# Substitutions in a minibinder against UPF0102 protein GX494_10525

The target is UPF0102 protein GX494_10525 from Eubacteriales, and the sequence shown may be one domain of it.

Target sequence: MERKRMGELGEKLAADYLKKNNCRILGKNYRAGRLGEIDLIVSDNSTISFIEVKTRTGKKYGTPAEAVTYTKQKTIRRAAMCFLKDNGLVDSPVRFDVIEIMLAKDGNVLSISHIKNAF

Starting minibinder, 94 residues: MSIKEFIEKYMMKELEELVEFYEENGESKEIVKPIAFPVSREIFEELKKDAGGKEEAEVRMRARVKGKERDPKVRVQLIEFSDGKFYVFINLER

The site on the target combines a helical face (K12, L13, D16, Y17 and K20, followed by the loop residue N21) with a strand running from L110 to I115. Loop residues D106 to V109 lead into that strand, K116 and N117 follow it, and another loop contributes K60 and Y61.

In the starting design, the binder's fifth and sixth strands present I79, F81, Y87 and F89 to the target's helix and the region around V109 and I112. Binder residues 32 to 36 run alongside the target's strand, and the binder's first helix approaches the target's K60 and Y61.

All structures and outcomes here come from computation, and none has been measured. Each variant is compared with the parent, meaning the best design up to that point.

## V32→E/E56→T

The pair V32→E/E56→T gives a large predicted gain. Binder residue 32 lies in a loop and forms a main-chain hydrogen bond with the target's H114, whether it is valine or glutamate. Residue 56, in the binder's second strand, makes no lasting contact with the target in either form.

The new contacts appear next door: the binder's E30 hydrogen-bonds to the target's N117, and its I31 rests against the target's I115. The loop may now lie better along the target's strand, although neither substitution can be credited separately. Both are carried into the new parent.

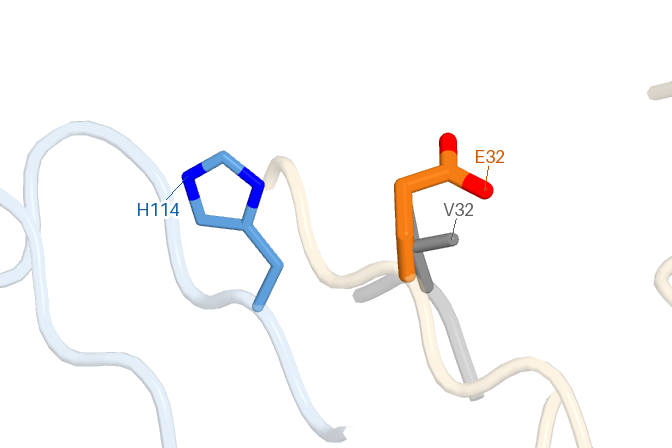
V32→E beside the target's H114, with the old side chain in gray, the new one in orange and target residues in blue. In every panel, a dashed line is a polar contact in that particular model; only those that persist from model to model count as bonds in the text.

## Y87→N

Y87→N, in the binder's sixth strand, is expected to reduce affinity sharply. The tyrosine lies against the target's N108 and V109 and hydrogen-bonds to both N108 and the backbone of V109. Asparagine only grazes V109.

Nearby, the binder's F81 trades the target's Y17 for V109, and the binder's K85 finds the backbone of the target's D106. A short polar side chain apparently cannot replace a ring that covers surface while carrying a hydroxyl out to the loop. The parent keeps Y87.

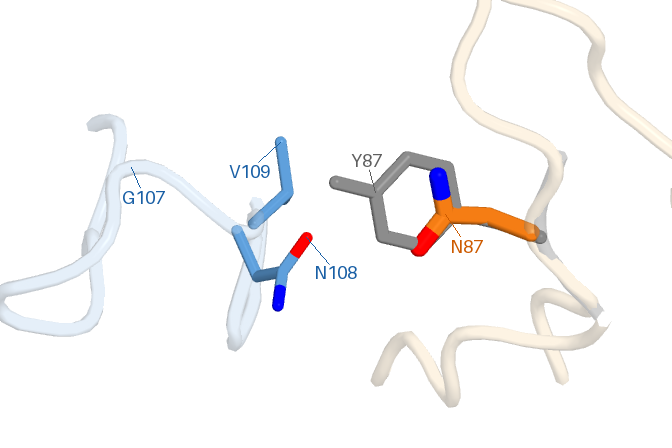
Y87→N with the target's G107, N108 and V109.

## Y87→T

With Y87→T, the result is a predicted loss. Threonine has a hydroxyl, but holds it close to the backbone and makes none of the tyrosine's contacts. The binder's F81 again exchanges the target's Y17 for V109, and the binder's K85 loses its hydrogen bond to the target's N108.

An added contact between the binder's A36 and the target's L110 does not make up the difference. Both replacements suggest that position 87 needs the reach and bulk of tyrosine, which stays.

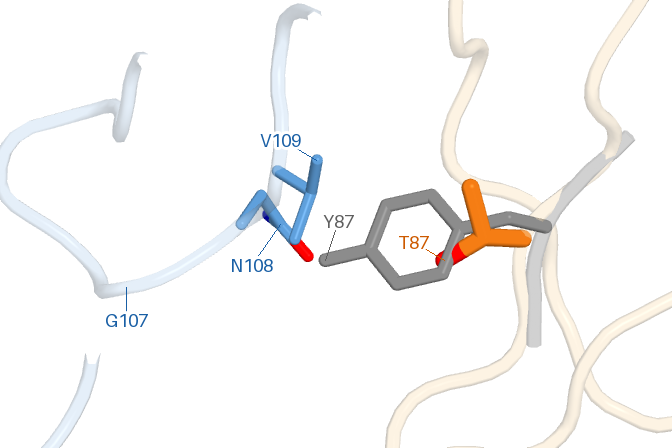
Y87→T shown against target residues G107, N108 and V109.

## S82→N

S82→N leaves predicted affinity essentially unchanged. Serine, in the loop after the binder's fifth strand, hydrogen-bonds to the target's D16 through both backbone and side chain. Asparagine preserves these bonds and adds some close contact with D16. Either small hydrogen-bond donor seems to suit the carboxylate, and the parent retains serine.

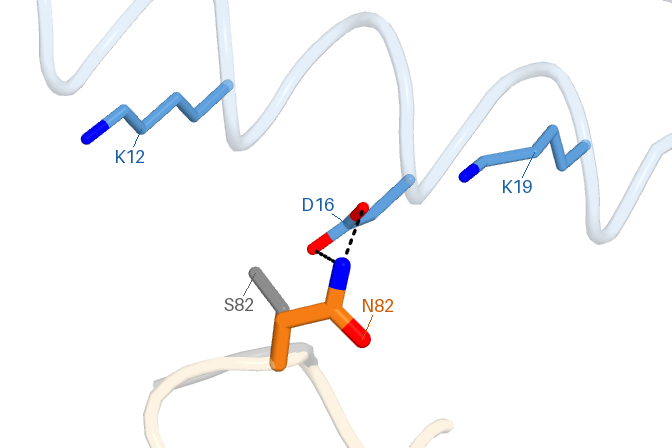
S82→N near the target's K12, D16 and K19.

## E30→N

E30→N is expected to enhance affinity. In the parent, this binder loop residue pairs its backbone with the target's K116, leans against that residue and hydrogen-bonds to the target's N117. Asparagine keeps the K116 interactions and gives up the bond to N117.

The contacts therefore do not explain the improvement. A shorter, neutral side chain might suit the loop's conformation, but that is conjecture. N30 enters the parent.

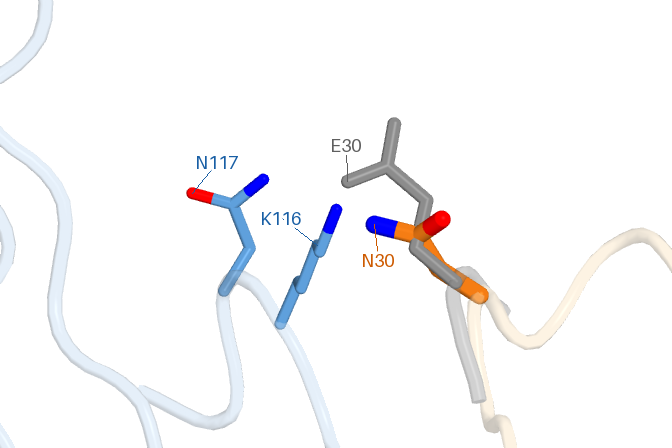
E30→N alongside the target's K116 and N117.

## I35→R/F81→Y

A large predicted loss follows I35→R/F81→Y, and the variant cannot be placed reliably on the target. In the parent, I35 of the binder's first strand only brushes the target's Y61, L110 and S111, while F81 of the fifth strand nestles against the target's L13, D16 and Y17.

Tyrosine could force a hydroxyl into a largely nonpolar patch, and arginine could bring unwelcome charge near the target's K60. Either or both might be responsible, and neither is kept.

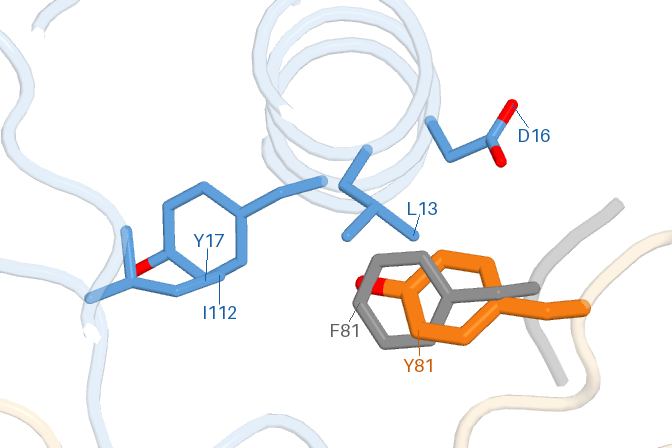
F81→Y with the target's L13, D16, Y17 and I112, the variant being superimposed on the parent's pose.

## I43→E

I43→E makes no appreciable difference to predicted binding. The position belongs to the binder's second helix, where neither isoleucine nor glutamate engages the target. A contact appears elsewhere, between the binder's E14 and the target's K60, without shifting the outcome. Even a marked change in chemistry can pass unnoticed away from the interface. The parent is unchanged.

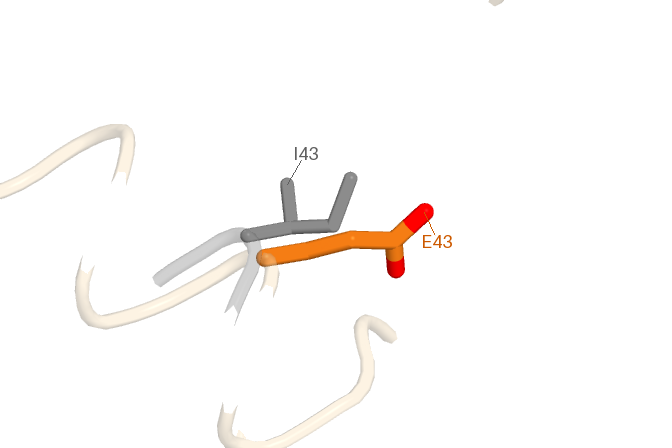
I43→E, with no target residue near enough to be drawn.

## E14→K

Reversing a charge in the binder's first helix with E14→K brings a predicted loss. The parent's glutamate only skims the target's Y61. Lysine has no persistent partner, and the binder adopts a different pose.

In the starting design, E14 forms a salt bridge with the target's K60, so a positive charge here may be repelled from that loop. A residue with little direct contact might thus still influence placement. E14 is retained.

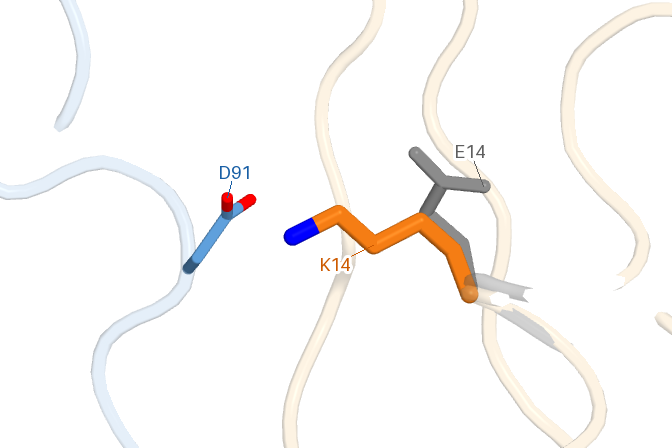
E14→K with the target's D91, the parent binder being superimposed on the new pose.

## E17→L/F81→W

E17→L/F81→W is expected to reduce affinity greatly. At position 17 of the binder's first helix, leucine lies against the target's Y61 just as glutamate does. At position 81, tryptophan keeps the target's L13 but exchanges D16 and Y17 for V109 and I112.

The binder's I79 also loses the target's Y17, while its P34 and S82 pick up the target's I112 and K12, respectively. The larger ring plausibly disturbs the fit against the target's helix, though a contribution from leucine cannot be excluded. Both substitutions are dropped.

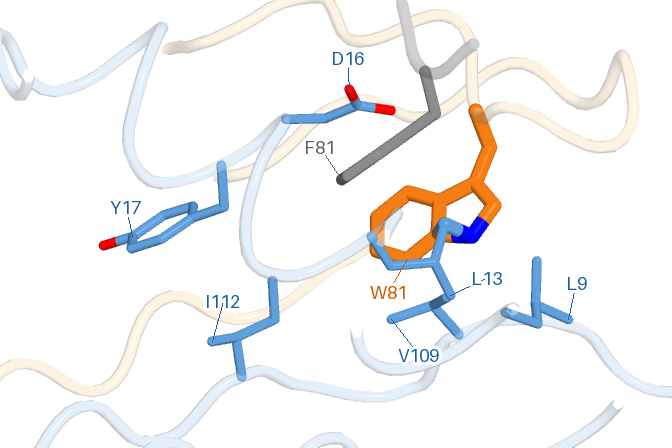
F81→W among the target's L9, L13, D16, Y17, V109 and I112.

## E14→R

For E14→R, the outcome is a predicted loss. In place of glutamate's light touch on the target's Y61, arginine forms a salt bridge with the target's D91, outside the original site, and the binder sits differently.

Lysine and arginine both alter the pose, supporting the inference that positive charge at position 14 disfavors the parent's arrangement. A new salt bridge has to be judged with the whole interface. The parent keeps glutamate.

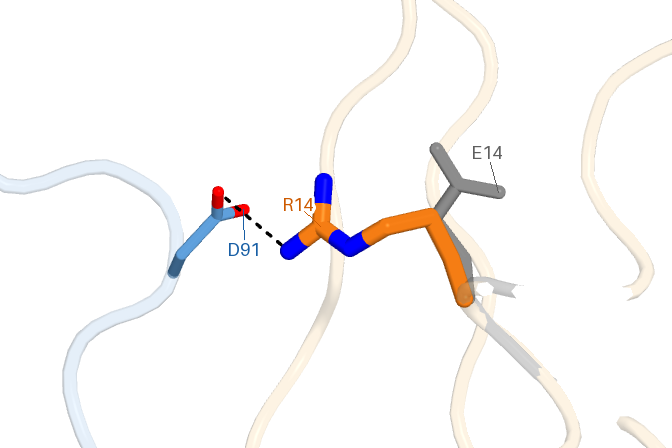
E14→R and the target's D91, with the parent binder overlaid on the new pose.

## F81→Y/Y87→E

Combining F81→Y/Y87→E produces a large predicted loss, with no dependable model of the complex. The parent uses F81 against the target's L13, D16 and Y17, and Y87 against its N108 and V109.

Glutamate removes a ring whose replacement has already proved costly, and tyrosine adds polarity at position 81. Both variants containing Y81 fare badly, but each carries another substitution, so its own effect remains unresolved. Neither change is adopted.

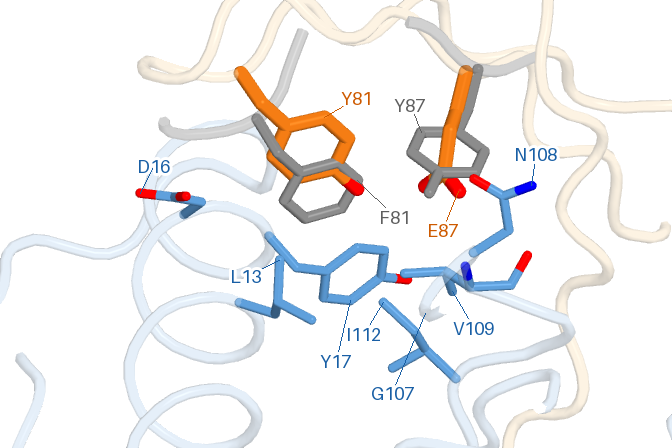
F81→Y/Y87→E overlaid on the parent's pose, with the target's L13, D16, Y17, G107, N108, V109 and I112.

## E17→V/Q77→V

E17→V/Q77→V is expected to reduce affinity. Valine at binder position 17 maintains contact with the target's Y61. In the binder's fifth strand, Q77 hydrogen-bonds to the target's N21, whereas valine has no polar group and only just reaches the target's K20 and N21.

The binder's E14 and F81 add contacts with the target's K60 and V109, respectively. The missing hydrogen bond is a plausible cause of the loss, but β-branched valine may also suit the binder's helix poorly. The parent stands.

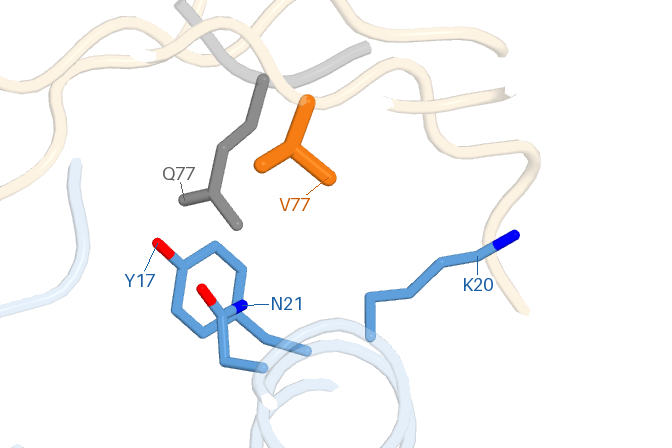
Q77→V beside the target's Y17, K20 and N21.

## E17→Q

The single substitution E17→Q is predicted to be neutral. Glutamine sits against the target's Y61 as glutamate does, with a similar shape and no charge. This suggests that the contact does not depend on a negative charge at binder position 17. With no advantage to the change, E17 remains.

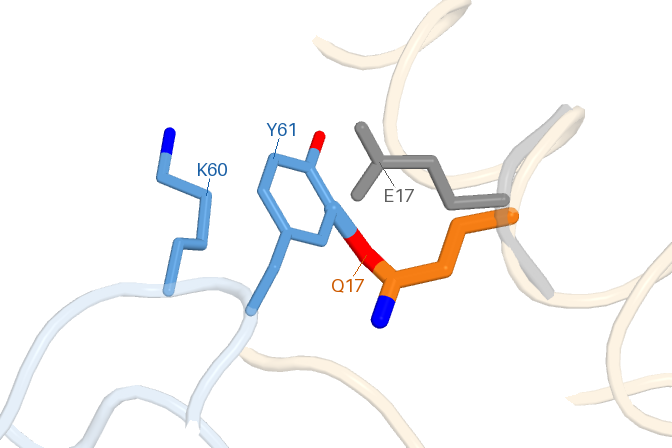
E17→Q next to the target's K60 and Y61.

## E17→I/Q77→T

A predicted loss accompanies E17→I/Q77→T. Isoleucine at binder position 17 still meets the target's Y61, but threonine at position 77 loses the hydrogen bond to the target's N21 and finds no replacement.

Threonine is polar, so glutamine's length may matter as well as its ability to hydrogen-bond. However, both variants at position 77 also put a β-branched residue in the binder's first helix, and the two explanations cannot be separated. Neither substitution goes forward.

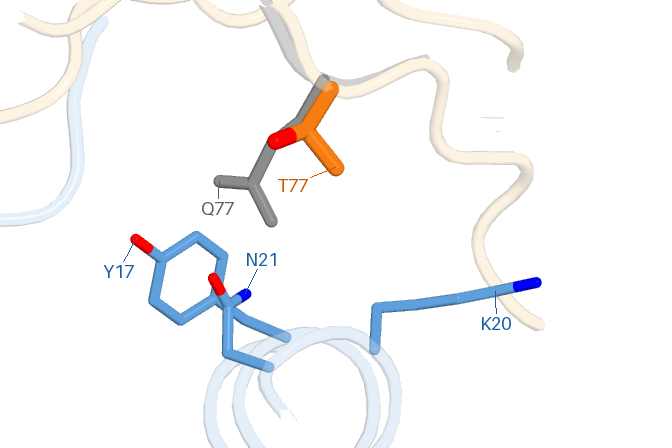
Q77→T with target residues Y17, K20 and N21.

## I35→Y/P38→S

I35→Y/P38→S yields neither a predicted gain nor a loss. Both positions lie in the binder's first strand. Tyrosine makes fuller contact than isoleucine, settling against the target's K60, Y61 and S111, while serine largely gives up proline's contact with the target's N108.

The binder's K13, E14 and K33 also gain interactions with the target's K60–Y61 loop. Meanwhile, binder F81 loses target Y17, binder Y87 loses its hydrogen bond to target N108, and binder F89 loses target V109. Gains on one side appear to offset losses on the other, and the parent is retained.

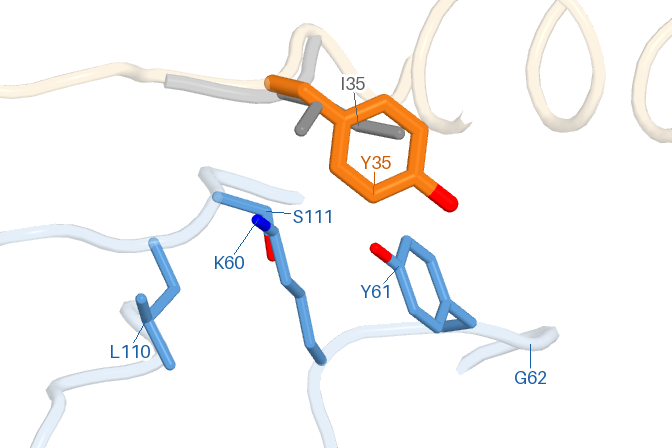
I35→Y amid the target's K60, Y61, G62, L110 and S111.

## F21→K

F21→K is expected to reduce affinity substantially, and no trustworthy bound arrangement emerges. The binder's F21, in its first helix, has no sustained contact with the target, so lost contacts cannot explain the result.

The phenylalanine may support the binder's own fold, or lysine may be poorly tolerated near the target's K60. The parent keeps F21.

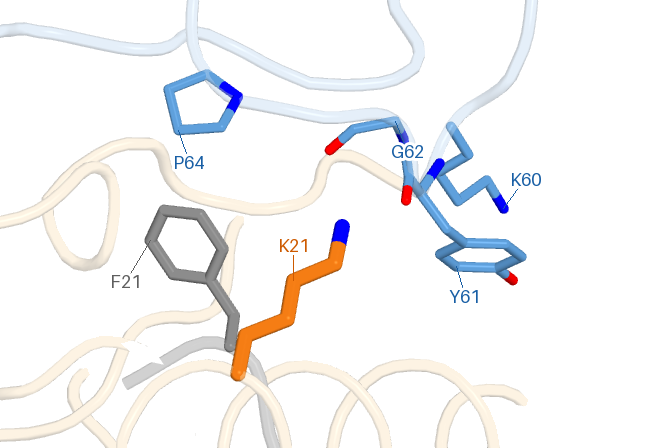
F21→K superimposed on the parent's pose, with the target's K60, Y61, G62 and P64.

## K33→E/E55→Q

The outcome of K33→E/E55→Q is a large predicted loss, leaving the binder's placement uncertain. Both are binder loop residues: in the parent, K33 lies along the target's S113 and E55 forms a salt bridge with the target's K20.

Glutamine cannot preserve that charge pair, and glutamate at position 33 might be repelled by the target's nearby E100. This variant alone cannot distinguish the two effects. Both substitutions are discarded.

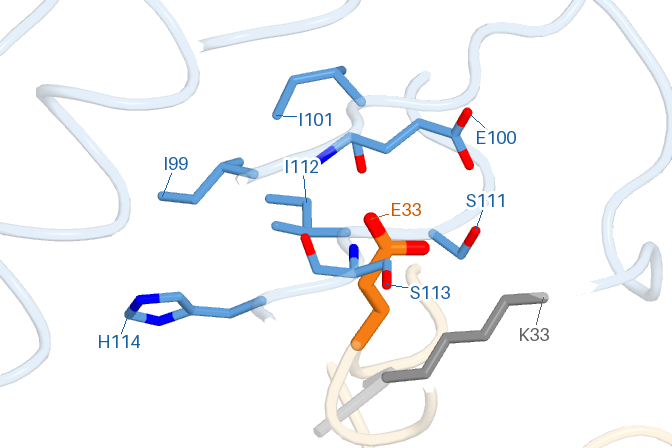
K33→E overlaid on the parent's pose, with the target's I99, E100, I101, S111, I112, S113 and H114.

## I35→M

I35→M, in the binder's first strand, delivers a predicted gain. Isoleucine lightly touches the target's Y61, L110 and S111, and methionine has only glancing contact with L110 and S111.

No added contact accounts for the result. A flexible, unbranched side chain may let this segment settle more comfortably beside the target's strand. M35 joins the parent.

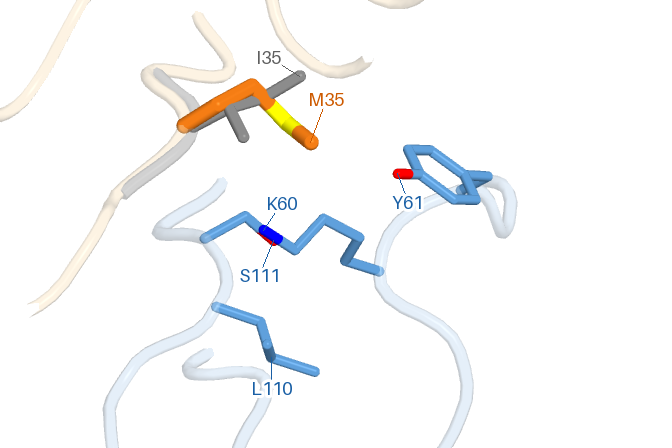
I35→M with the target's K60, Y61, L110 and S111.

## E55→T

Predicted affinity holds about level with E55→T. The binder's glutamate forms a salt bridge with the target's K20, and threonine leaves the target untouched. The bridge therefore seems dispensable, perhaps because water competes well for charges at the rim of an interface.

This points toward K33→E as the likelier source of the earlier loss with K33→E/E55→Q, although glutamine and threonine need not behave alike. The parent keeps E55.

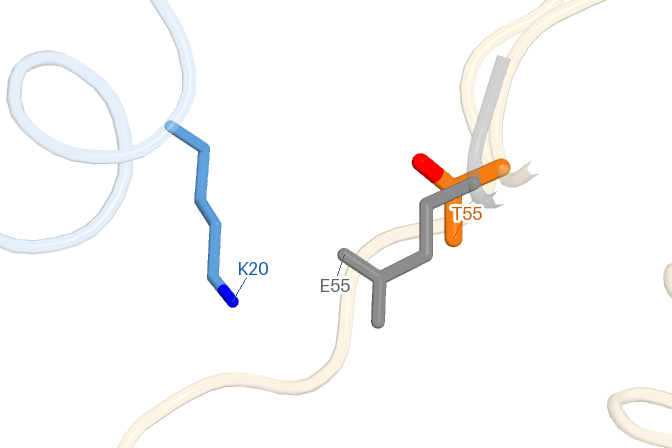
E55→T opposite the target's K20.

## The final design

The best design overall carries E30→N/V32→E/I35→M/E56→T. It shows a large predicted gain over the start, and its interface is modelled with confidence.

Final sequence: MSIKEFIEKYMMKELEELVEFYEENGESKNIEKPMAFPVSREIFEELKKDAGGKETAEVRMRARVKGKERDPKVRVQLIEFSDGKFYVFINLER

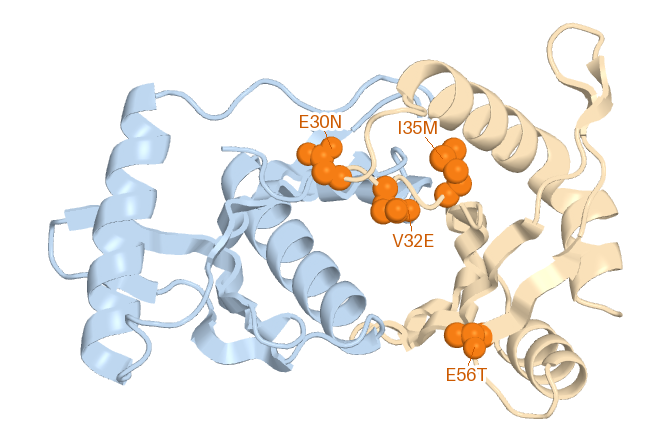
The final complex, with the target in pale blue, the binder in pale orange and side chains that differ from the start as orange spheres.

## What this target wants from a binder

The predictions favor a binder segment that follows the target's strand, with binder N30, E32, P34 and A36 making main-chain hydrogen bonds to target K116, H114, I112 and L110, respectively. Within it, asparagine is preferred to glutamate at position 30 and methionine to isoleucine at 35, while I31 covers the target's I115 and K33 reaches the backbone of the target's K60.

They also favor keeping the binder's nonpolar and aromatic face. I79, F81 and F89 meet the target's Y17, with F81 extending to L13 and F89 to V109 and I112. The clearest side-chain preference is for tyrosine at position 87, supplying both a ring and a hydroxyl to the target's N108–V109 loop. Around this face, serine or asparagine at binder position 82 suits the target's D16, and glutamine at 77 probably helps by reaching the target's N21. Binder positions 17, 43 and 55 tolerate glutamine, glutamate and threonine, respectively.

The predictions argue against short side chains at binder position 87, positive charge at 14 and lysine in place of F21. Larger or more polar rings at 81, negative charge at 33 and short residues at 77 also look unfavorable, though that evidence comes only from paired substitutions.